# Replacements in a minibinder for serine-threonine kinase receptor-associated protein

The starting design is a helical minibinder of 73 residues, and the model finds no convincing way to seat it on its target, serine-threonine kinase receptor-associated protein from Stramenopiles. Every structure and binding outcome here is predicted, and none is measured.

Target sequence: MDMEASRDGQVLTVAAGKQVYFYDVNKDFALLHAFPMPISFAEEGGASLHPTENKFVAGGSDTWVRVFDFKTGELLETRKGHHGPVRCLRYSPSGDSFATGSEDGTIRIWQNDSKSAAATSVADTTVSSS

Starting binder: GPPPPLPGQKEPSVEELMKEFVRRGLLNPKDPHQVELYREKARAMKRFFREQGITDERMVPYVLEIMRRRANQ

Predicted complex (target, then binder):
Amino acid sequence: MDMEASRDGQVLTVAAGKQVYFYDVNKDFALLHAFPMPISFAEEGGASLHPTENKFVAGGSDTWVRVFDFKTGELLETRKGHHGPVRCLRYSPSGDSFATGSEDGTIRIWQNDSKSAAATSVADTTVSSS
Amino acid sequence: GPPPPLPGQKEPSVEELMKEFVRRGLLNPKDPHQVELYREKARAMKRFFREQGITDERMVPYVLEIMRRRANQ
Repeated sequence: MDMEASRDGQVLTVAAGKQVYFYDVNKDFALLHAFPMPISFAEEGGASLHPTENKFVAGGSDTWVRVFDFKTGELLETRKGHHGPVRCLRYSPSGDSFATGSEDGTIRIWQNDSKSAAATSVADTTVSSS
Repeated sequence: GPPPPLPGQKEPSVEELMKEFVRRGLLNPKDPHQVELYREKARAMKRFFREQGITDERMVPYVLEIMRRRANQ
């Protein structure tokens, strides 16, 4: 299970079991959304809400990092490159990037706007700890 | 459903949470308005985590992070 408070403290994101939940902290933790996920958060993994755009990123029991629409839960994008389950992930404070750690021993930095980055360059950065 | 409680761990009391707020510099214990407000927030957070099935000390880091981020607003 993973929990993340949004940058302004208004939304609590909970990744647990095979679901991601969003709660309104200012309305006594009223449930905003609950979305089923194609992965499990039982051991490791999590979800992170973009600080300003209506989307979130999630990763867990498979090797893929997925971006979803915050309002509908629709899958927007799949980011591949890890060779083991995703252990953790977080958007940067600005939302320009997010970082992922994997059981494959690597940390990756992904640019938020892959369409803009794909027009000029590949937008991920891999950091190995070997 | 909610995750099962961890074996052998206890749910922190409101008083224990309030002591952590003071220790972390989030709460001025000499300000009675802030003390009342933070006590009410601690109760609300304990109820939320209990409803999620989290009834042990693992809630404390999350409670502190929520309060820290709200204090910076």

Each round makes one replacement in the reference, the best binder up to that point, and compares the two.

## Round 1: F49Y

Binder F49, in helix 2, has no known partners while the pose is unsettled. What does adding a hydroxyl to its ring do?

F49Y is predicted to destabilize the complex and is dropped. The pose remains uncertain, so contacts offer no explanation.

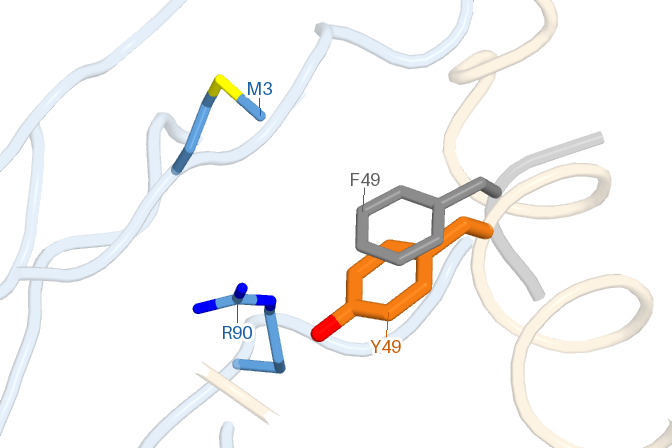
F49Y near target M3 and R90, with the old binder laid onto the new pose, the old side chain gray, the new one orange and target residues blue. In every panel, a dashed line is a polar contact in that particular model; a bond that most other predictions lack is treated as absent in the text.

## Round 2: A44F

Binder A44, also in helix 2, likewise has no contacts to go on. How does a large aromatic fare in place of its methyl group?

The replacement is predicted to destabilize the complex, so alanine stays. There is still no reliable pose from which to read a cause.

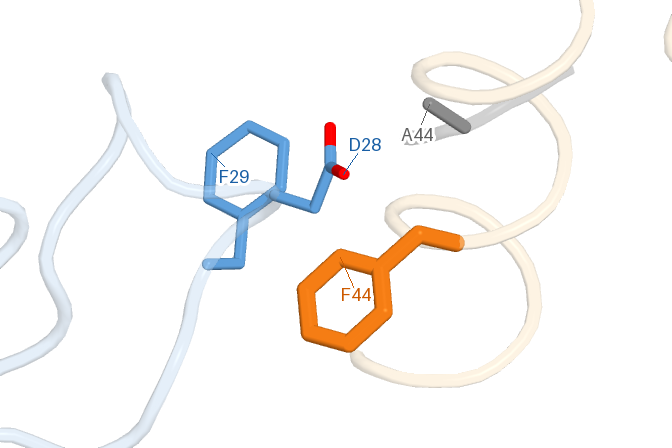
A44F with target D28 and F29.

## Round 3: P61N

Binder P61 lies in helix 3, its partners equally unknown. What follows when it becomes asparagine?

P61N is predicted to stabilize the complex greatly and becomes the reference. The binder now has a defined pose, yet N61 makes no consistent contact with the target. The benefit is probably indirect: asparagine supplies the backbone NH that proline lacks, which may let helix 3 adopt a shape that suits the target.

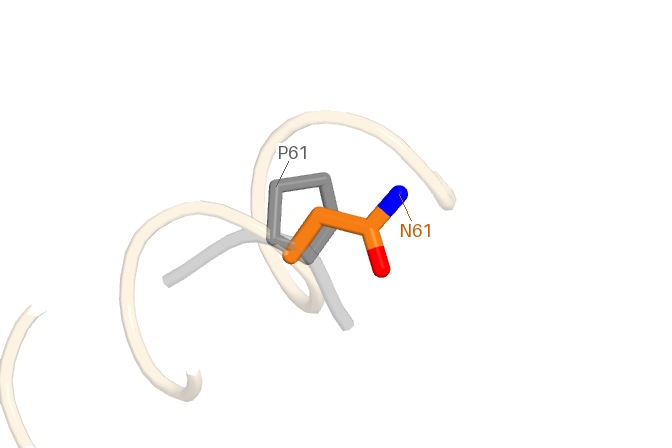
P61N, with the old binder laid onto the new pose and no target residue close enough to draw.

## Round 4: I54Q

Binder I54, in the loop between helices 2 and 3, rests against target M1. What happens with a polar glutamine there?

A large destabilization of the complex is predicted, and isoleucine stays. Q54 has no lasting partner on the target. Binder R70 gains a hydrogen bond to the backbone of target G9, but binder Q52 loses its packing with target Y21 and Y23, and binder V63 leaves target M3. The isoleucine may hold this whole region in place.

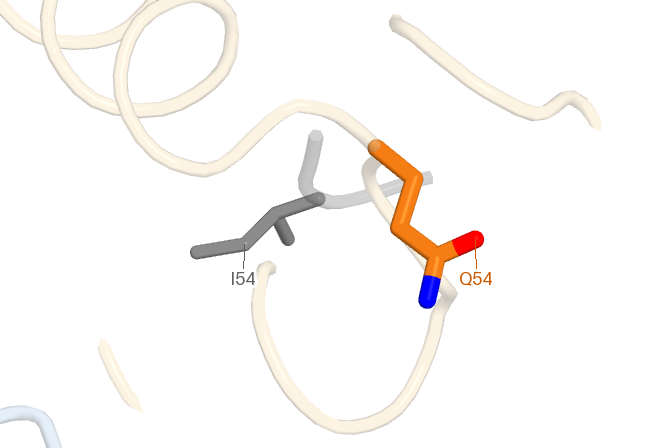
I54Q, with the old binder laid onto the new pose and no target residue close enough to draw.

## Round 5: I54M

How does methionine, hydrophobic but unbranched, serve where binder I54 meets target M1?

It too is predicted to destabilize the complex greatly and is discarded. The binder no longer settles into a credible pose. Glutamine and methionine are both long and flexible, suggesting that the loop needs isoleucine's compact, branched shape.

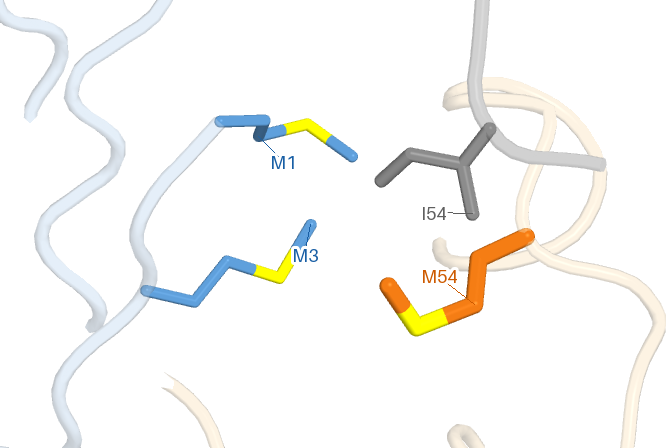
I54M with target M1 and M3.

## Round 6: Q52W

Binder Q52, in helix 2, touches target V14, Y21 and Y23 and hydrogen-bonds to Y23. What does tryptophan do on this strand surface?

Q52W is predicted to destabilize the complex and is not kept. W52 retains those interactions and adds target M1 and A16. Binder F48, I66 and Q73 gain target M3, G9 and D8 respectively, while binder M67 loses target F29. The bulky ring may shift the binder into a broader but poorer fit.

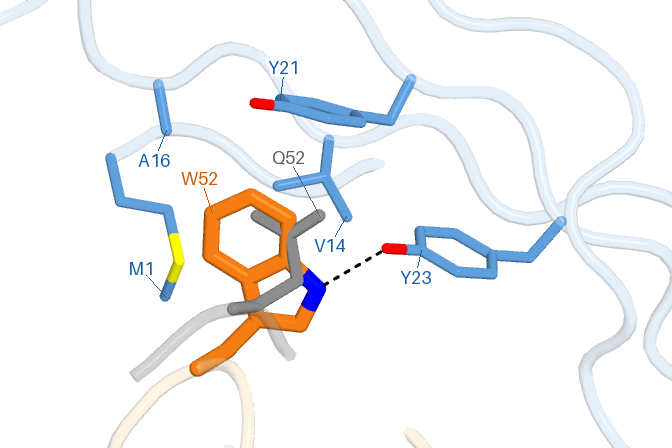
Q52W with target M1, V14, A16, Y21 and Y23.

## Round 7: E51F

Binder E51, in helix 2, only grazes target Y23. What comes of exchanging its charge for a phenyl ring?

The exchange is predicted to stabilize the complex, making P61N/E51F the reference. F51 lies against target Y21, whose aromatic face probably suits another ring better than a carboxylate.

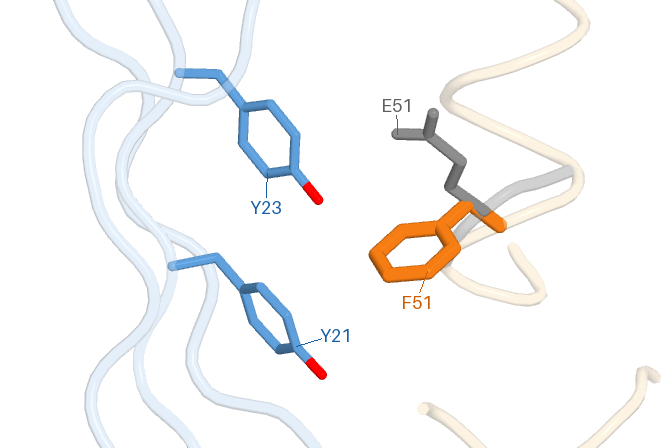
E51F with target Y21 and Y23.

## Round 8: K46D

Binder K46, in helix 2, has no regular contact with the target. What does reversing its charge do?

K46D is predicted to destabilize the complex severely, so lysine remains. The binder loses its defined pose. Interface contacts do not explain this, though aspartate is a poor helix former and may also upset the binder's internal charge balance.

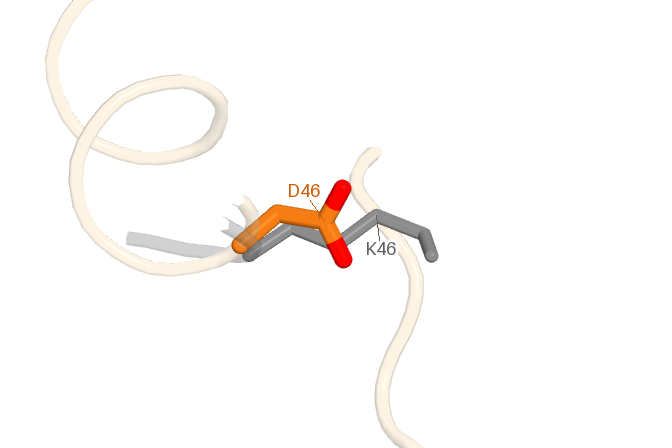
K46D, with the variant laid onto the earlier design's pose and no target residue close enough to draw.

## Round 9: Q52H

Binder Q52 still sits against target V14, Y21 and Y23, with its hydrogen bond to Y23. How does histidine compare?

Histidine is predicted to stabilize the complex, and the reference becomes P61N/E51F/Q52H. H52 keeps the same partners and the hydrogen bond, while binder Y62 gains packing with target A5. A small polar ring may fit between the tyrosines more snugly than glutamine, without tryptophan's bulk.

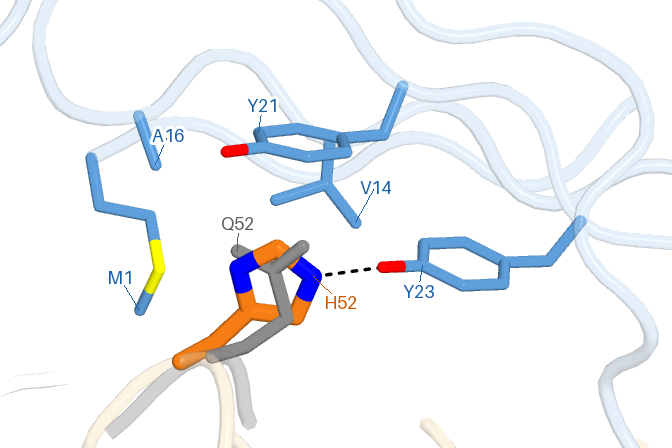
Q52H with target M1, V14, A16, Y21 and Y23.

## Round 10: Y62V

Binder Y62, in helix 3, covers target M3 and A5 and hydrogen-bonds to the backbone of A5. What is the effect of valine?

The complex is predicted to be strongly destabilized, and tyrosine is retained. V62 merely brushes target M3, although binder R70 picks up target V25 and N26. Losing both the ring's reach and the hydrogen bond likely removes an anchor on this strand.

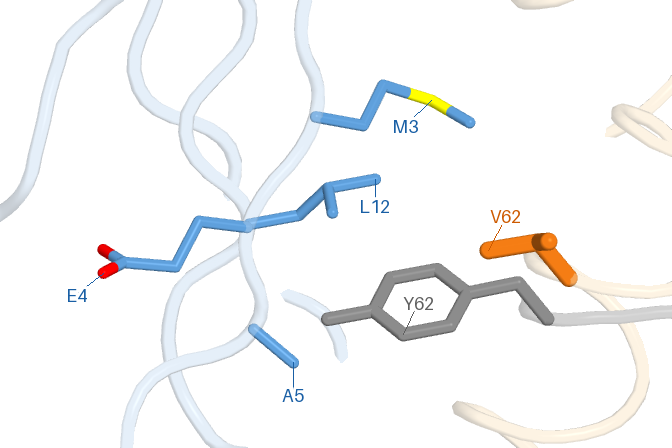
Y62V with target M3, E4, A5 and L12.

## Round 11: I66V

Binder I66, in helix 3, nestles among target A5, G9 and V25. What happens with one carbon fewer?

Predicted stability is essentially unchanged, and the reference stands. V66 keeps target A5 and V25 but loses G9, a contact that seems to contribute little.

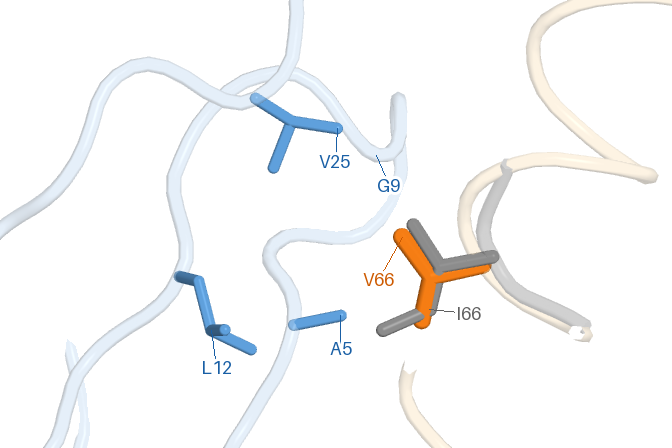
I66V with target A5, G9, L12 and V25.

## Round 12: M45L

Binder M45, in helix 2, leans on target F29. How does leucine do against that ring?

M45L is predicted to leave the complex about as stable and is not adopted. L45 still meets target F29, although binder F48 loses that residue and binder Y62 loses its packing with target A5. Either hydrophobic side chain appears adequate.

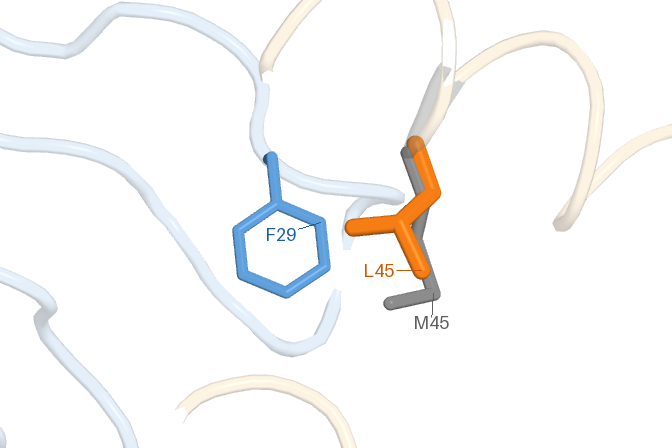
M45L with target F29.

## Round 13: F51Q

Binder F51 lies against target Y21. What does a neutral, polar glutamine do in its place?

It is predicted to destabilize the complex, so phenylalanine stays. Q51 only skims target Y23, much as glutamate did. Removing the charge therefore seems insufficient, and the benefit of F51 probably comes from its contact with Y21.

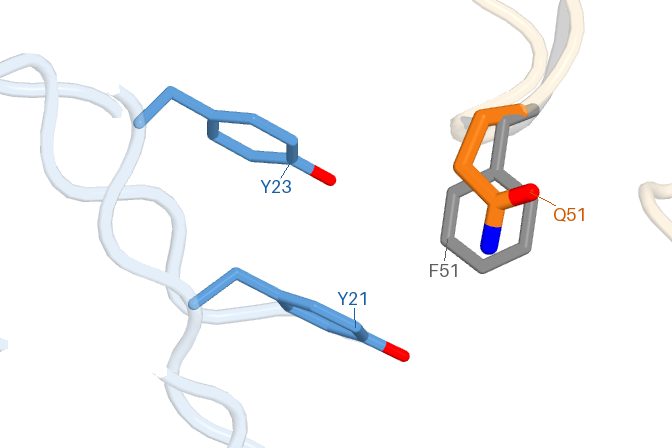
F51Q with target Y21 and Y23.

## Round 14: M59I

Binder M59, in helix 3, touches target M1 and M3. How does the branched isoleucine fare?

M59I is predicted to destabilize the complex and is set aside. I59 reaches only target M3, and binder Y62 no longer packs against target A5. Branching next to the backbone may sit awkwardly in this part of the helix.

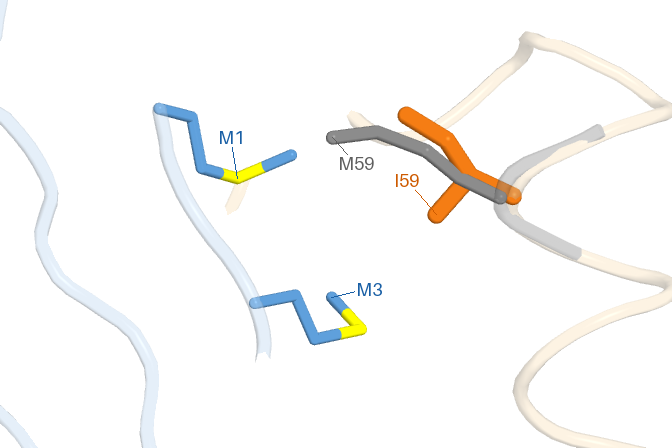
M59I with target M1 and M3.

## Round 15: I66W

What happens when binder I66, beside target A5, G9 and V25, grows into tryptophan?

The prediction is a major destabilization of the complex, and isoleucine remains. W66 keeps those neighbors and adds target Q10, V11 and L12. Binder R70 loses target Q10 and gains a hydrogen bond to the backbone of target G9. Since valine is tolerated, the extra contacts probably reflect crowding in a small space.

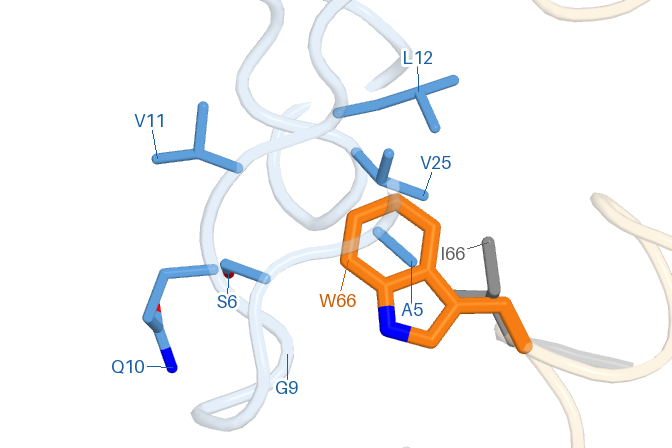
I66W with target A5, S6, G9, Q10, V11, L12 and V25.

## Round 16: F51E

Binder F51 contacts target Y21. With H52 now next door, what does restoring the original glutamate do?

The reversal is predicted to destabilize the complex and is not carried forward. E51 again makes only glancing contact with target Y23, supporting the idea that the ring's meeting with Y21 matters with either neighbor.

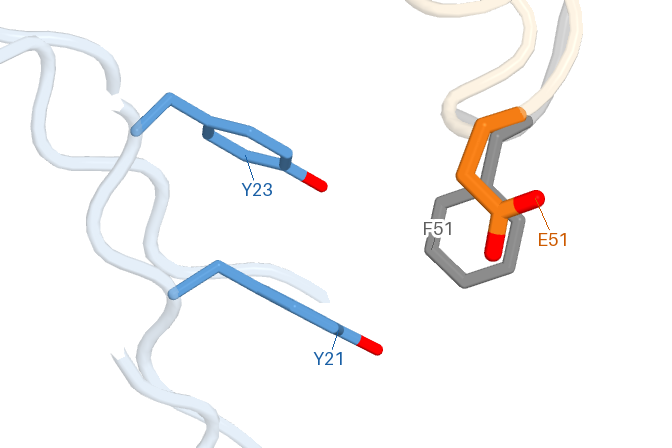
F51E with target Y21 and Y23.

## Round 17: F48L

Binder F48, in helix 2, spans target M3, L12, V14, Y23 and F29. What does the smaller leucine do here?

Little change in stability is predicted, and the reference is kept. L48 holds only target Y23 and F29, while binder Y62 gains target E4. The contacts do not explain why the loss costs so little.

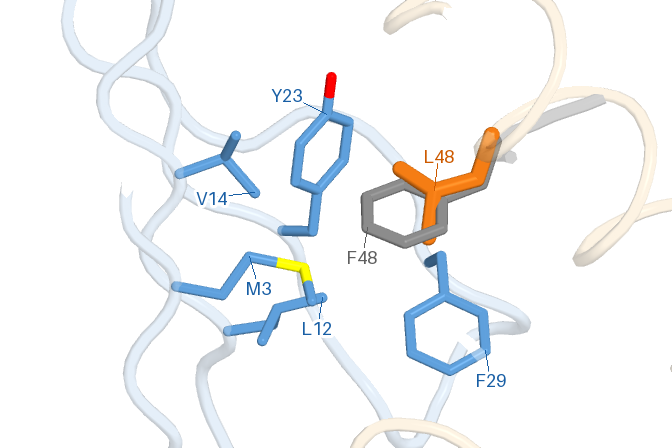
F48L with target M3, L12, V14, Y23 and F29.

## Round 18: M59E

Binder M59 rests on target M1 and M3. How does a charged glutamate fare between these methionines?

The complex is predicted to be about equally stable, so methionine stays. E59 touches only target M3, binder I54 gains that same residue, and binder Y62 loses its packing with target A5. Isoleucine brings the same losses, so they cannot alone explain its penalty. A flexible, unbranched side chain may matter more than hydrophobicity.

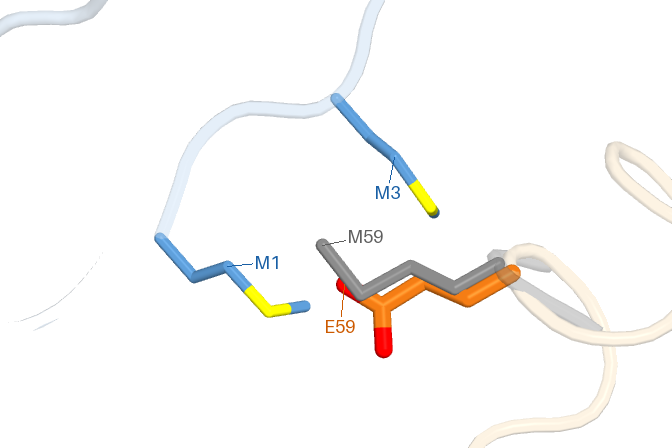
M59E with target M1 and M3.

## What this target wants from a binder

The best design is P61N/E51F/Q52H, which has a confidently modelled interface and is predicted to form a far more stable complex than the start.

Final binder: GPPPPLPGQKEPSVEELMKEFVRRGLLNPKDPHQVELYREKARAMKRFFRFHGITDERMVNYVLEIMRRRANQ

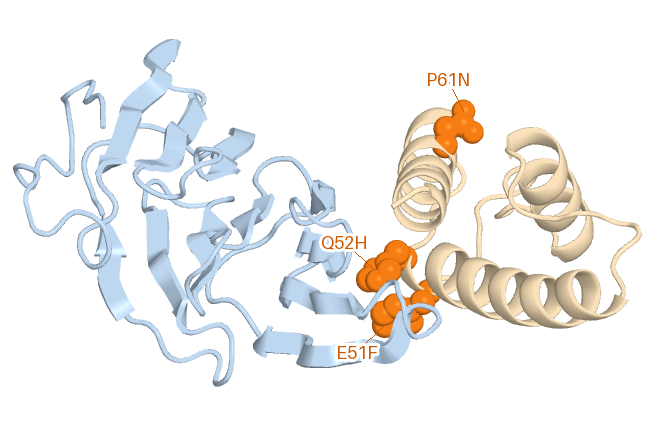
The final complex, with the target pale blue, the binder pale orange and side chains that differ from the start as orange spheres.

The predictions favor two helices and their connecting loop covering a largely hydrophobic patch of target strands. On binder helix 2, they prefer phenylalanine at 51 against target Y21 and a small polar ring at 52 that hydrogen-bonds to target Y23. In the loop, they favor isoleucine at 54 against target M1. On helix 3, they favor tyrosine at 62, bonded to the backbone of target A5, and a modest branched side chain at 66. Binder positions 45 and 48 accept leucine, and 59 accepts methionine or glutamate.

At the rim, binder K41 forms a salt bridge with target D28, and binder R70 hydrogen-bonds to target N26 and the backbone of D8. Binder V63 and M67 help cover target F29. None of these four binder positions was varied, so their importance is untested.

The predictions disfavor tryptophan at binder positions 52 and 66, glutamate or glutamine at 51, long flexible side chains at 54, isoleucine at 59 and valine at 62. Away from the contact surface, they favor asparagine over proline at 61 and lysine over aspartate at 46, which suggests that the binder's own shape matters alongside what it touches.